The target was NrdH-redoxin from Actinomycetota.

Target sequence: MGVPVSDVTIYWRPMCGYCETLKASLSRRGVTYRTVDIWRDRSKAEIVRAATGGDEIVPTVQVGDRFFVNPSADEVVAALGG

Starting antibody Fv, numbered sequentially along each chain: VH: QVQLVQSGAEVKKPGSSVKVSCKASGGTDDNYRISWVRQAPGQGLEYLGVIIPDFGITRYNQKFKGRVTITADKSTSTAYMELSSLRSEDTAVYYCARDEITIVGRGQLDYWGQGTMVTVSS VL: DVVMTQSPLSLPVTLGQPASISCRSSQSLVNAFGQNQLYWFQQRPGQSPRRLIYKASNRDSGVPDRFSGSGSGTDFTLKISRVEAEDVGVYYCMQHLRGIATFGQGTKLEIK

Computed backbone of the complex, before any changes:
Amino acid sequence: MGVPVSDVTIYWRPMCGYCETLKASLSRRGVTYRTVDIWRDRSKAEIVRAATGGDEIVPTVQVGDRFFVNPSADEVVAALGG
Amino acid sequence: QVQLVQSGAEVKKPGSSVKVSCKASGGTDDNYRISWVRQAPGQGLEYLGVIIPDFGITRYNQKFKGRVTITADKSTSTAYMELSSLRSEDTAVYYCARDEITIVGRGQLDYWGQGTMVTVSS
Amino acid sequence: DVVMTQSPLSLPVTLGQPASISCRSSQSLVNAFGQNQLYWFQQRPGQSPRRLIYKASNRDSGVPDRFSGSGSGTDFTLKISRVEAEDVGVYYCMQHLRGIATFGQGTKLEIK
Repeated sequence: MGVPVSDVTIYWRPMCGYCETLKASLSRRGVTYRTVDIWRDRSKAEIVRAATGGDEIVPTVQVGDRFFVNPSADEVVAALGG
Repeated sequence: QVQLVQSGAEVKKPGSSVKVSCKASGGTDDNYRISWVRQAPGQGLEYLGVIIPDFGITRYNQKFKGRVTITADKSTSTAYMELSSLRSEDTAVYYCARDEITIVGRGQLDYWGQGTMVTVSS
Repeated sequence: DVVMTQSPLSLPVTLGQPASISCRSSQSLVNAFGQNQLYWFQQRPGQSPRRLIYKASNRDSGVPDRFSGSGSGTDFTLKISRVEAEDVGVYYCMQHLRGIATFGQGTKLEIK
């Protein structure tokens, strides 16, 4: 299944500096995205744990069916192009 | 290739503390986990806890309830495990293990140190 | 905590014969991606443990193909198709779905 344009979900939490940096960088590049606060939605923490080998490591970014652990904005943009 | 080298054997008295080091060479400078596991003589493996330095994550086996502290110094690529209020039952070989956190990662406890014997006797 | 139970705890085997080790978890080890978070380790006498199998059925690099892992959910098996002298040691299963990893009791494999 191909990835639709801007099918990006950022799993994050409050007080996460990397999360805020990534969101700001993607916004500056015009990338649209959804966010999921895993402190508020605890069921989504299980998705993050699956992607990271058992830990709640954020930011974790989903592009279509693929997951990226603590990616740069460049890596997210590259994933959208492919 | 990641190599983990641990500090040397220690003999301790009950009630004291021990701090074991684990120095990594090779591997990435970020997105990694260091776990600690111990093995009493003739016994099985027991997980103590984990540190993920870049994300400020530590987790401990509740059996040790505040007696274990795991830290890391990224500038020297070294992790530490400190066990306090030592008892004779803490006599064991203590291992560090490391894995790289990736999307397609192979999971926990990929590379192991050589082990550090800690003997607690009066 | 997730309890891991191995059987047998002692496994004497004739050289060249197959060996099978069972591991049962008290909870399903399937993560949100459908992957089984079950690992097998080998500890030869006097050595550090070595991971053999990750995520139930995947051999680590350098592990002979006579080792295979299978199972899902709560029941897992490590098989050695033809035991060699170098296979002597203790084998552990381990889970890490989330939280603290836990090990089985170990299975001591010996040549009889």

All structures and effects on binding were computed by a structure prediction model, and none was measured.

Round 1 changed heavy arginine 33 to lysine, heavy isoleucine 101 to valine and heavy glycine 107 to histidine, and computed binding went up. Heavy Lys33 kept the salt bridge to target Asp55 but lost the hydrogen bond to the target Thr52 backbone. Heavy Val101 held on to target Ile57 while releasing Thr52 and Val69, heavy Ile103 left target Phe67 and Phe68, and heavy His107 found no steady partner. These contacts did not explain the gain. The triple mutant became the working design.

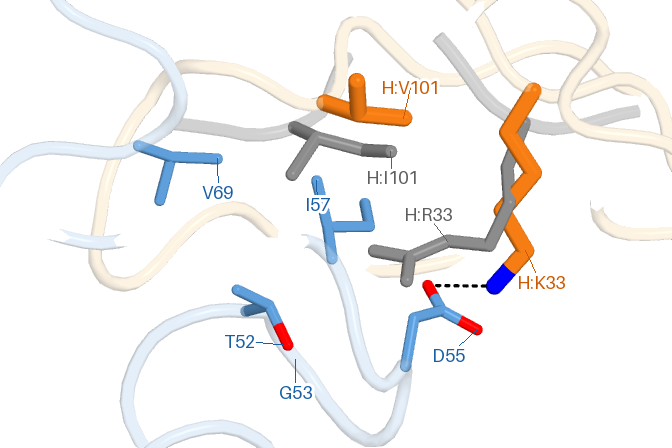
Heavy arginine 33 to lysine and isoleucine 101 to valine, with old side chains gray, new ones orange, and target Thr52, Asp55, Ile57 and Val69 blue. Here and below, any dashes link polar atoms that lie close in one sampled model; the text goes by what most predictions agree on, which may be fewer bonds.

Round 2 combined heavy asparagine 31 to leucine, heavy glycine 105 to lysine and light phenylalanine 33 to tryptophan. Predicted affinity fell sharply, and the antibody could not be placed reliably. Light Phe33 had rested against target Ala50, Ala51 and Phe67, whereas the two heavy residues only grazed the surface. Tryptophan may have been too large for that nonpolar patch, although its effect was not isolated.

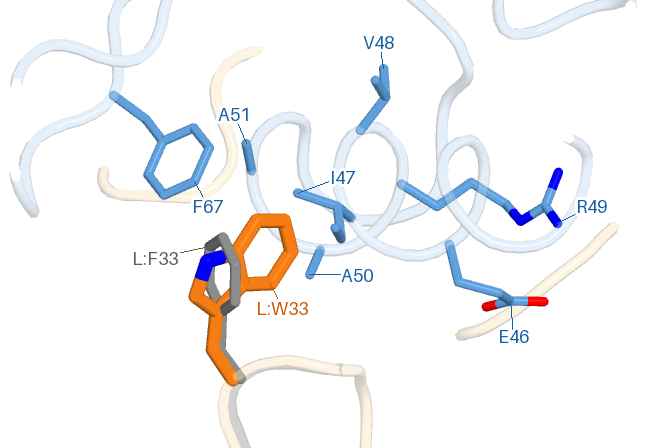
Light phenylalanine 33 to tryptophan, overlaid on the earlier pose near target Ala50, Ala51 and Phe67.

In round 3, heavy valine 104 to tyrosine with light histidine 96 to methionine underperformed badly in silico. No dependable complex emerged. Light His96 had hydrogen-bonded to the target Gly53 backbone, a role methionine is poorly suited to fill. Heavy Val104 had brushed target Ala51 and the Phe67 to Val69 stretch, where a ring might not fit. Either mutation could have been responsible, and neither was kept.

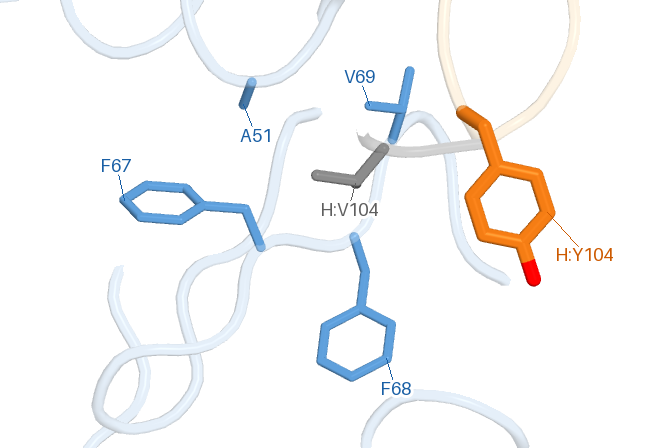
Heavy valine 104 to tyrosine beside target Ala51, Phe67, Phe68 and Val69.

Round 4 changed only light phenylalanine 33 to leucine, and computed binding went down. Leucine still reached target Ala50, Ala51 and Phe67. With the partners unchanged, the likely difference was fit, since a flat ring can cover small alanine side chains more fully than a branched chain. The working design retained phenylalanine.

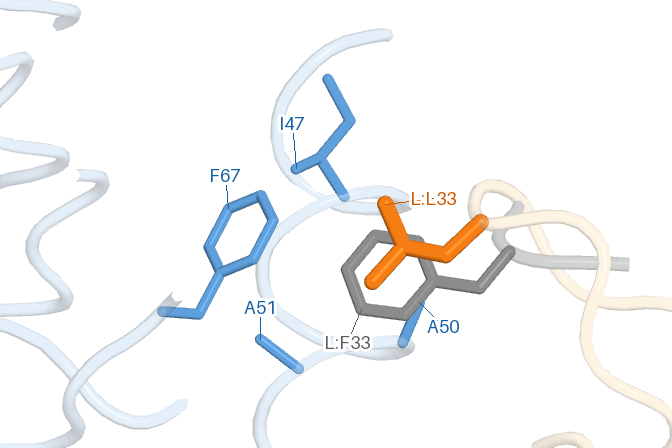
Light phenylalanine 33 to leucine with target Ile47, Ala50, Ala51 and Phe67.

For light histidine 96 to serine and light arginine 98 to glutamate, in round 5, the predicted effect was strongly negative. The pose became uncertain. Serine was perhaps too short to reach target Gly53 and Gly54 as histidine had. Light Arg98 had paired with target Glu46 while lying close to the like charge of Arg49, so reversing its charge could have cut either way. The pair was dropped.

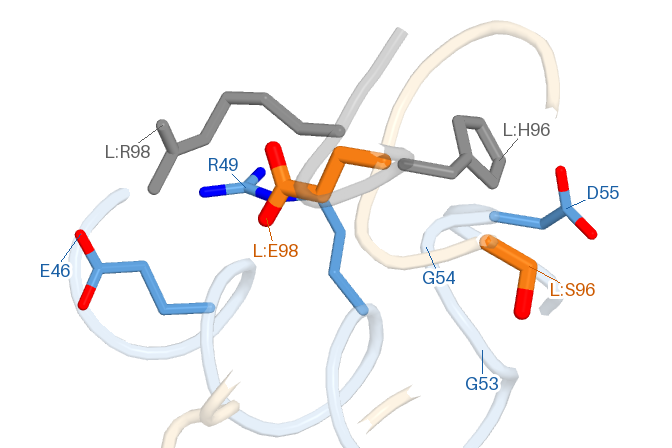
Light arginine 98 to glutamate and histidine 96 to serine near target Glu46, Arg49, Gly53 and Gly54.

Round 6, heavy valine 104 to phenylalanine alone, was far inferior by the score and was discarded. The model found no convincing placement. Valine had only skimmed target Ala51 and Phe67 to Val69, but that apparently did not mean there was room to spare. As with tyrosine in round 3, a ring may have crowded the target or distorted CDR-H3.

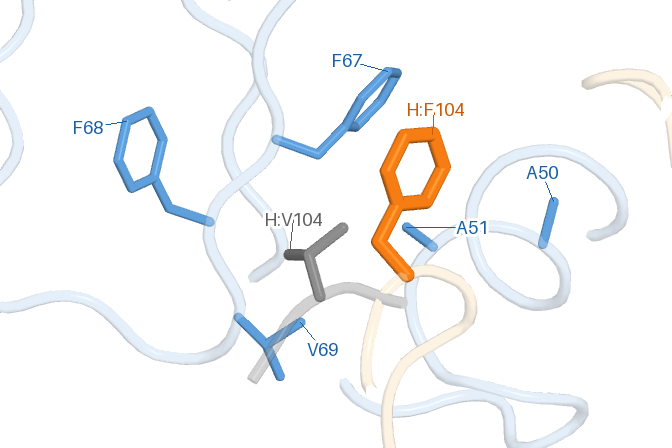
Heavy valine 104 to phenylalanine, superposed on the earlier pose by target Ala51, Phe67 and Val69.

Round 7 took heavy threonine 102 to lysine, and predicted affinity rose. Threonine had made only glancing contact with target Val69 and Asn70. The longer, positive lysine reached Glu75 on a target helix and formed a salt bridge, the probable source of the gain. Heavy Asp54 also settled against target Tyr18. The mutation entered the working design.

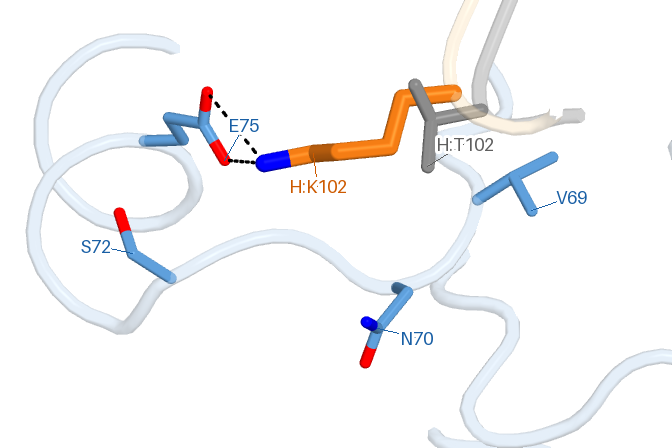
Heavy threonine 102 to lysine with target Val69, Asn70, Ser72 and Glu75.

Round 8 introduced heavy phenylalanine 55 to methionine, light phenylalanine 33 to tyrosine and light arginine 98 to histidine. Computed binding went down steeply, leaving no trustworthy pose. Heavy Phe55 had covered target Tyr18, Ile57, Val58 and Asn70, a surface that flexible methionine might fill less well. Tyrosine brought a hydroxyl to a nonpolar patch, and histidine probably gave up the salt bridge to target Glu46. The costs could not be separated, and all three were set aside.

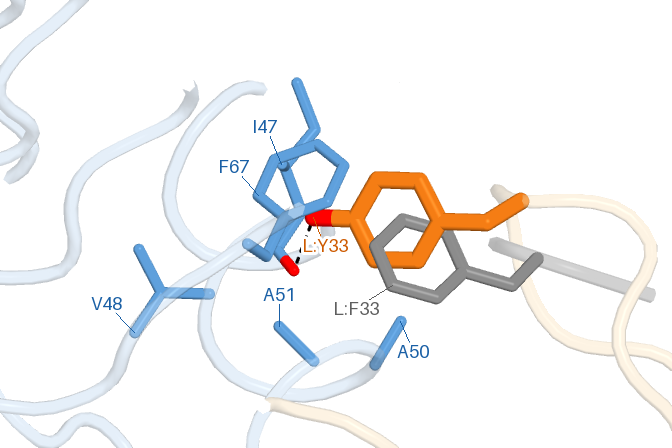
Light phenylalanine 33 to tyrosine beside target Ile47, Ala50, Ala51 and Phe67.

In round 9, light histidine 96 to arginine left predicted affinity about level. Arginine exchanged the contacts with target Gly53 and Gly54 for a salt bridge to Asp55, and heavy His107 came against target Thr52 and Gly53. Meanwhile heavy Arg106 lost its own bridge to target Asp55 and its hydrogen bond to the Thr52 backbone. One arginine seemed to have displaced another, and the working design stayed as it was.

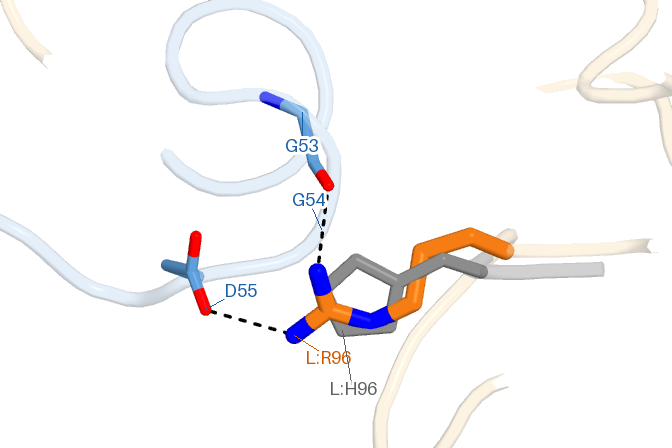
Light histidine 96 to arginine with target Gly53, Gly54 and Asp55.

Round 10 paired heavy isoleucine 52 to lysine with heavy glutamine 108 to serine, and the variant greatly underperformed in silico. Its placement was unreliable. Heavy Ile52 had lain against target Asp55 and Ile57, and heavy Gln108 had hydrogen-bonded to the target Gly53 backbone. Lysine may have spoiled the packing despite the nearby acid, or serine may have fallen short of the backbone. Neither was carried forward.

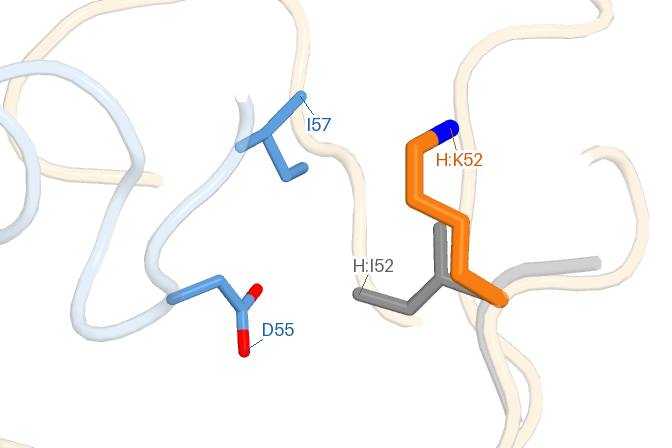
Heavy isoleucine 52 to lysine, laid onto the earlier pose at target Asp55 and Ile57.

Round 11 changed heavy arginine 106 to glycine, light histidine 96 to arginine and light arginine 98 to glutamate. The predicted effect was positive, and all three joined the working design. Light Glu98 formed a salt bridge with target Arg49, turning a likely repulsion into an attraction at the price of the Glu46 pairing. Light Arg96 took over target Asp55 from heavy Arg106. Nearby, heavy Gly105 made a backbone hydrogen bond with target Ala51, and heavy Val104 met target Phe67. No single mutation could be credited, but the result suggested that the loss in round 5 had depended on the serine or on glutamate's surroundings.

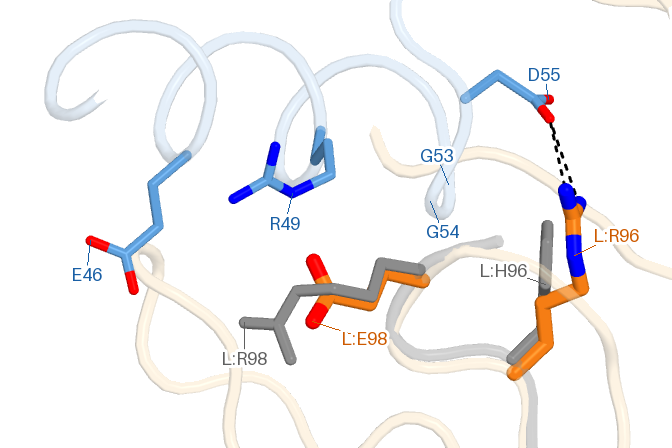
Light arginine 98 to glutamate and histidine 96 to arginine near target Glu46, Arg49 and Asp55.

With heavy asparagine 31 to serine, heavy glycine 105 to tryptophan and light asparagine 31 to tryptophan in round 12, predicted affinity fell a long way. The complex was left poorly defined. Heavy Asn31 had hydrogen-bonded to target Asn70, and light Asn31 had touched target Ala50. Heavy Gly105 had lain backbone to backbone with target Ala51 and Gly53, a close approach that tryptophan could plausibly block. Any of the three might have contributed, and none was kept.

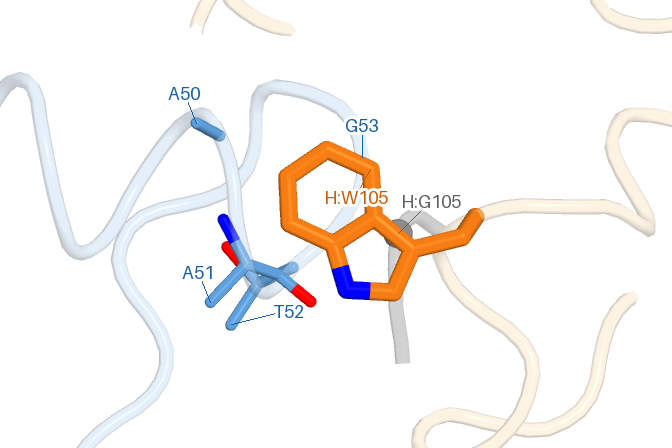
Heavy glycine 105 to tryptophan, overlaid on the earlier pose along target Ala50 to Gly53.

Round 13 returned heavy lysine 33 to arginine and heavy glycine 106 to arginine. This variant outperformed the working design in silico and replaced it. Heavy Arg33 held both target Asp55 and the Thr52 backbone, as its broad guanidinium group allows. Heavy Arg106 had no steady partner, but heavy His107 now lay against target Thr52 and Gly53 and hydrogen-bonded to the Gly53 backbone. Heavy Val101 gained target Val69, while the contacts that heavy Val104 and Gly105 had gained in round 11 lapsed. The two contributions remained unseparated.

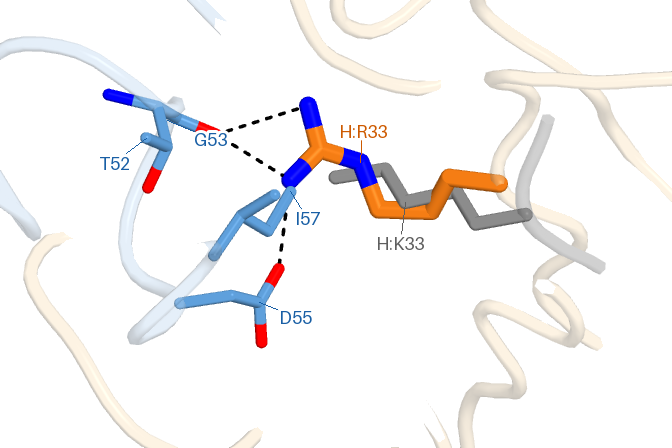
Heavy lysine 33 to arginine with target Thr52, Gly53, Asp55 and Ile57.

Round 14 reverted heavy histidine 107 to glycine and was inferior by the score. Glycine kept neither the packing against target Thr52 and Gly53 nor the hydrogen bond, which suggested that the imidazole ring was useful in this setting. Histidine stayed.

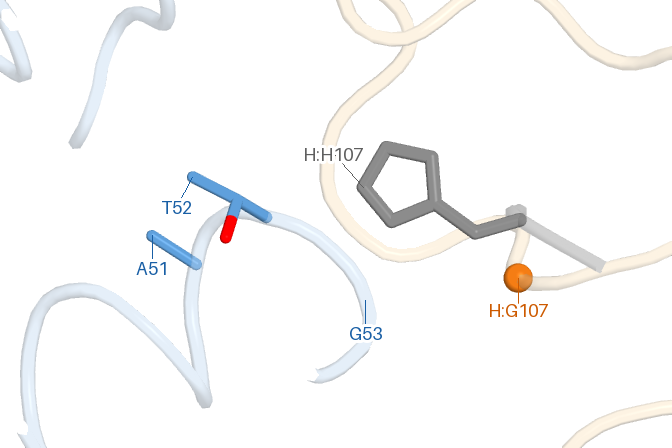
Heavy histidine 107 to glycine beside target Ala51, Thr52 and Gly53.

Round 15 altered CDR-H2 with heavy isoleucine 52 to aspartate, phenylalanine 55 to tryptophan and isoleucine 57 to alanine. Computed binding went far down, with no credible pose. All three original side chains had touched the target's Ile57. Aspartate may have been repelled by target Asp55, tryptophan may have crowded target Tyr18, and alanine offered less nonpolar surface. The combination was dropped.

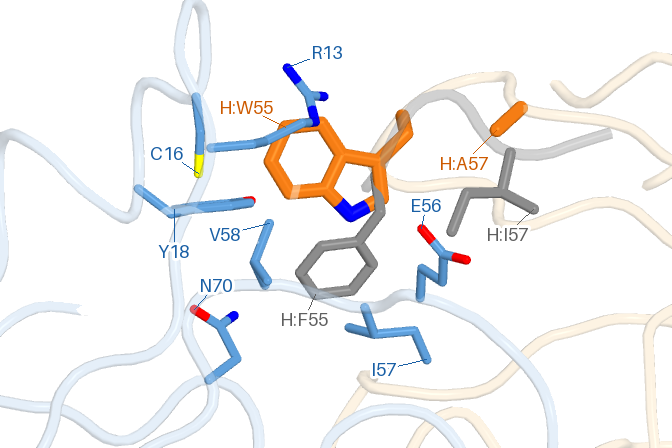
Heavy phenylalanine 55 to tryptophan and isoleucine 57 to alanine, superposed on the earlier pose near target Tyr18, Ile57, Val58 and Asn70.

The best design came from round 13, with a confidently modelled interface and predicted affinity far above the start. It differed from the start at heavy Val101, Lys102 and His107 and light Arg96 and Glu98.

Final sequence: VH: QVQLVQSGAEVKKPGSSVKVSCKASGGTDDNYRISWVRQAPGQGLEYLGVIIPDFGITRYNQKFKGRVTITADKSTSTAYMELSSLRSEDTAVYYCARDEVKIVGRHQLDYWGQGTMVTVSS VL: DVVMTQSPLSLPVTLGQPASISCRSSQSLVNAFGQNQLYWFQQRPGQSPRRLIYKASNRDSGVPDRFSGSGSGTDFTLKISRVEAEDVGVYYCMQRLEGIATFGQGTKLEIK

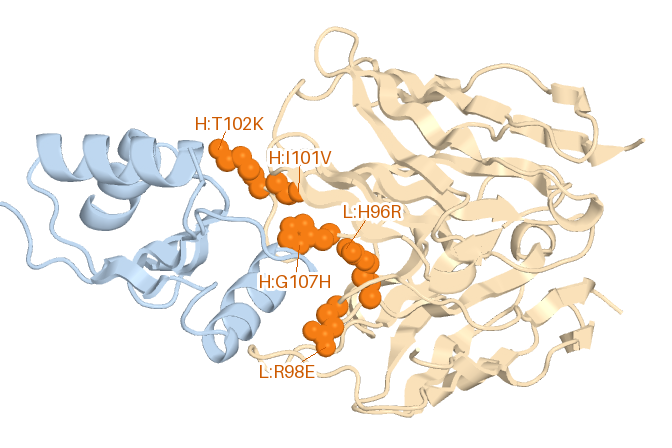
The final complex, with the target pale blue, the antibody pale orange and side chains that differ from the start as orange spheres.

The predictions favored polar contacts around the target's Thr52 to Asp55 segment: arginines at heavy 33 and light 96 for Asp55, and hydrogen bonds from heavy His107 and Gln108 to the Gly53 backbone. They also favored nonpolar cover on two patches, with heavy Ile52, Phe55, Ile57 and Val101 around target Ile57, and light Phe33 over target Ile47, Ala50, Ala51 and Phe67. Complementary charges completed the interface, heavy Lys102 for target Glu75 and light Glu98 for target Arg49. The predictions disfavored an aromatic ring at heavy 104, leucine at light 33 and glycine at heavy 107. On the weaker evidence of combined mutations, they also disfavored charge at heavy 52, bulk at heavy 105, replacement of heavy Phe55, and serine or methionine at light 96.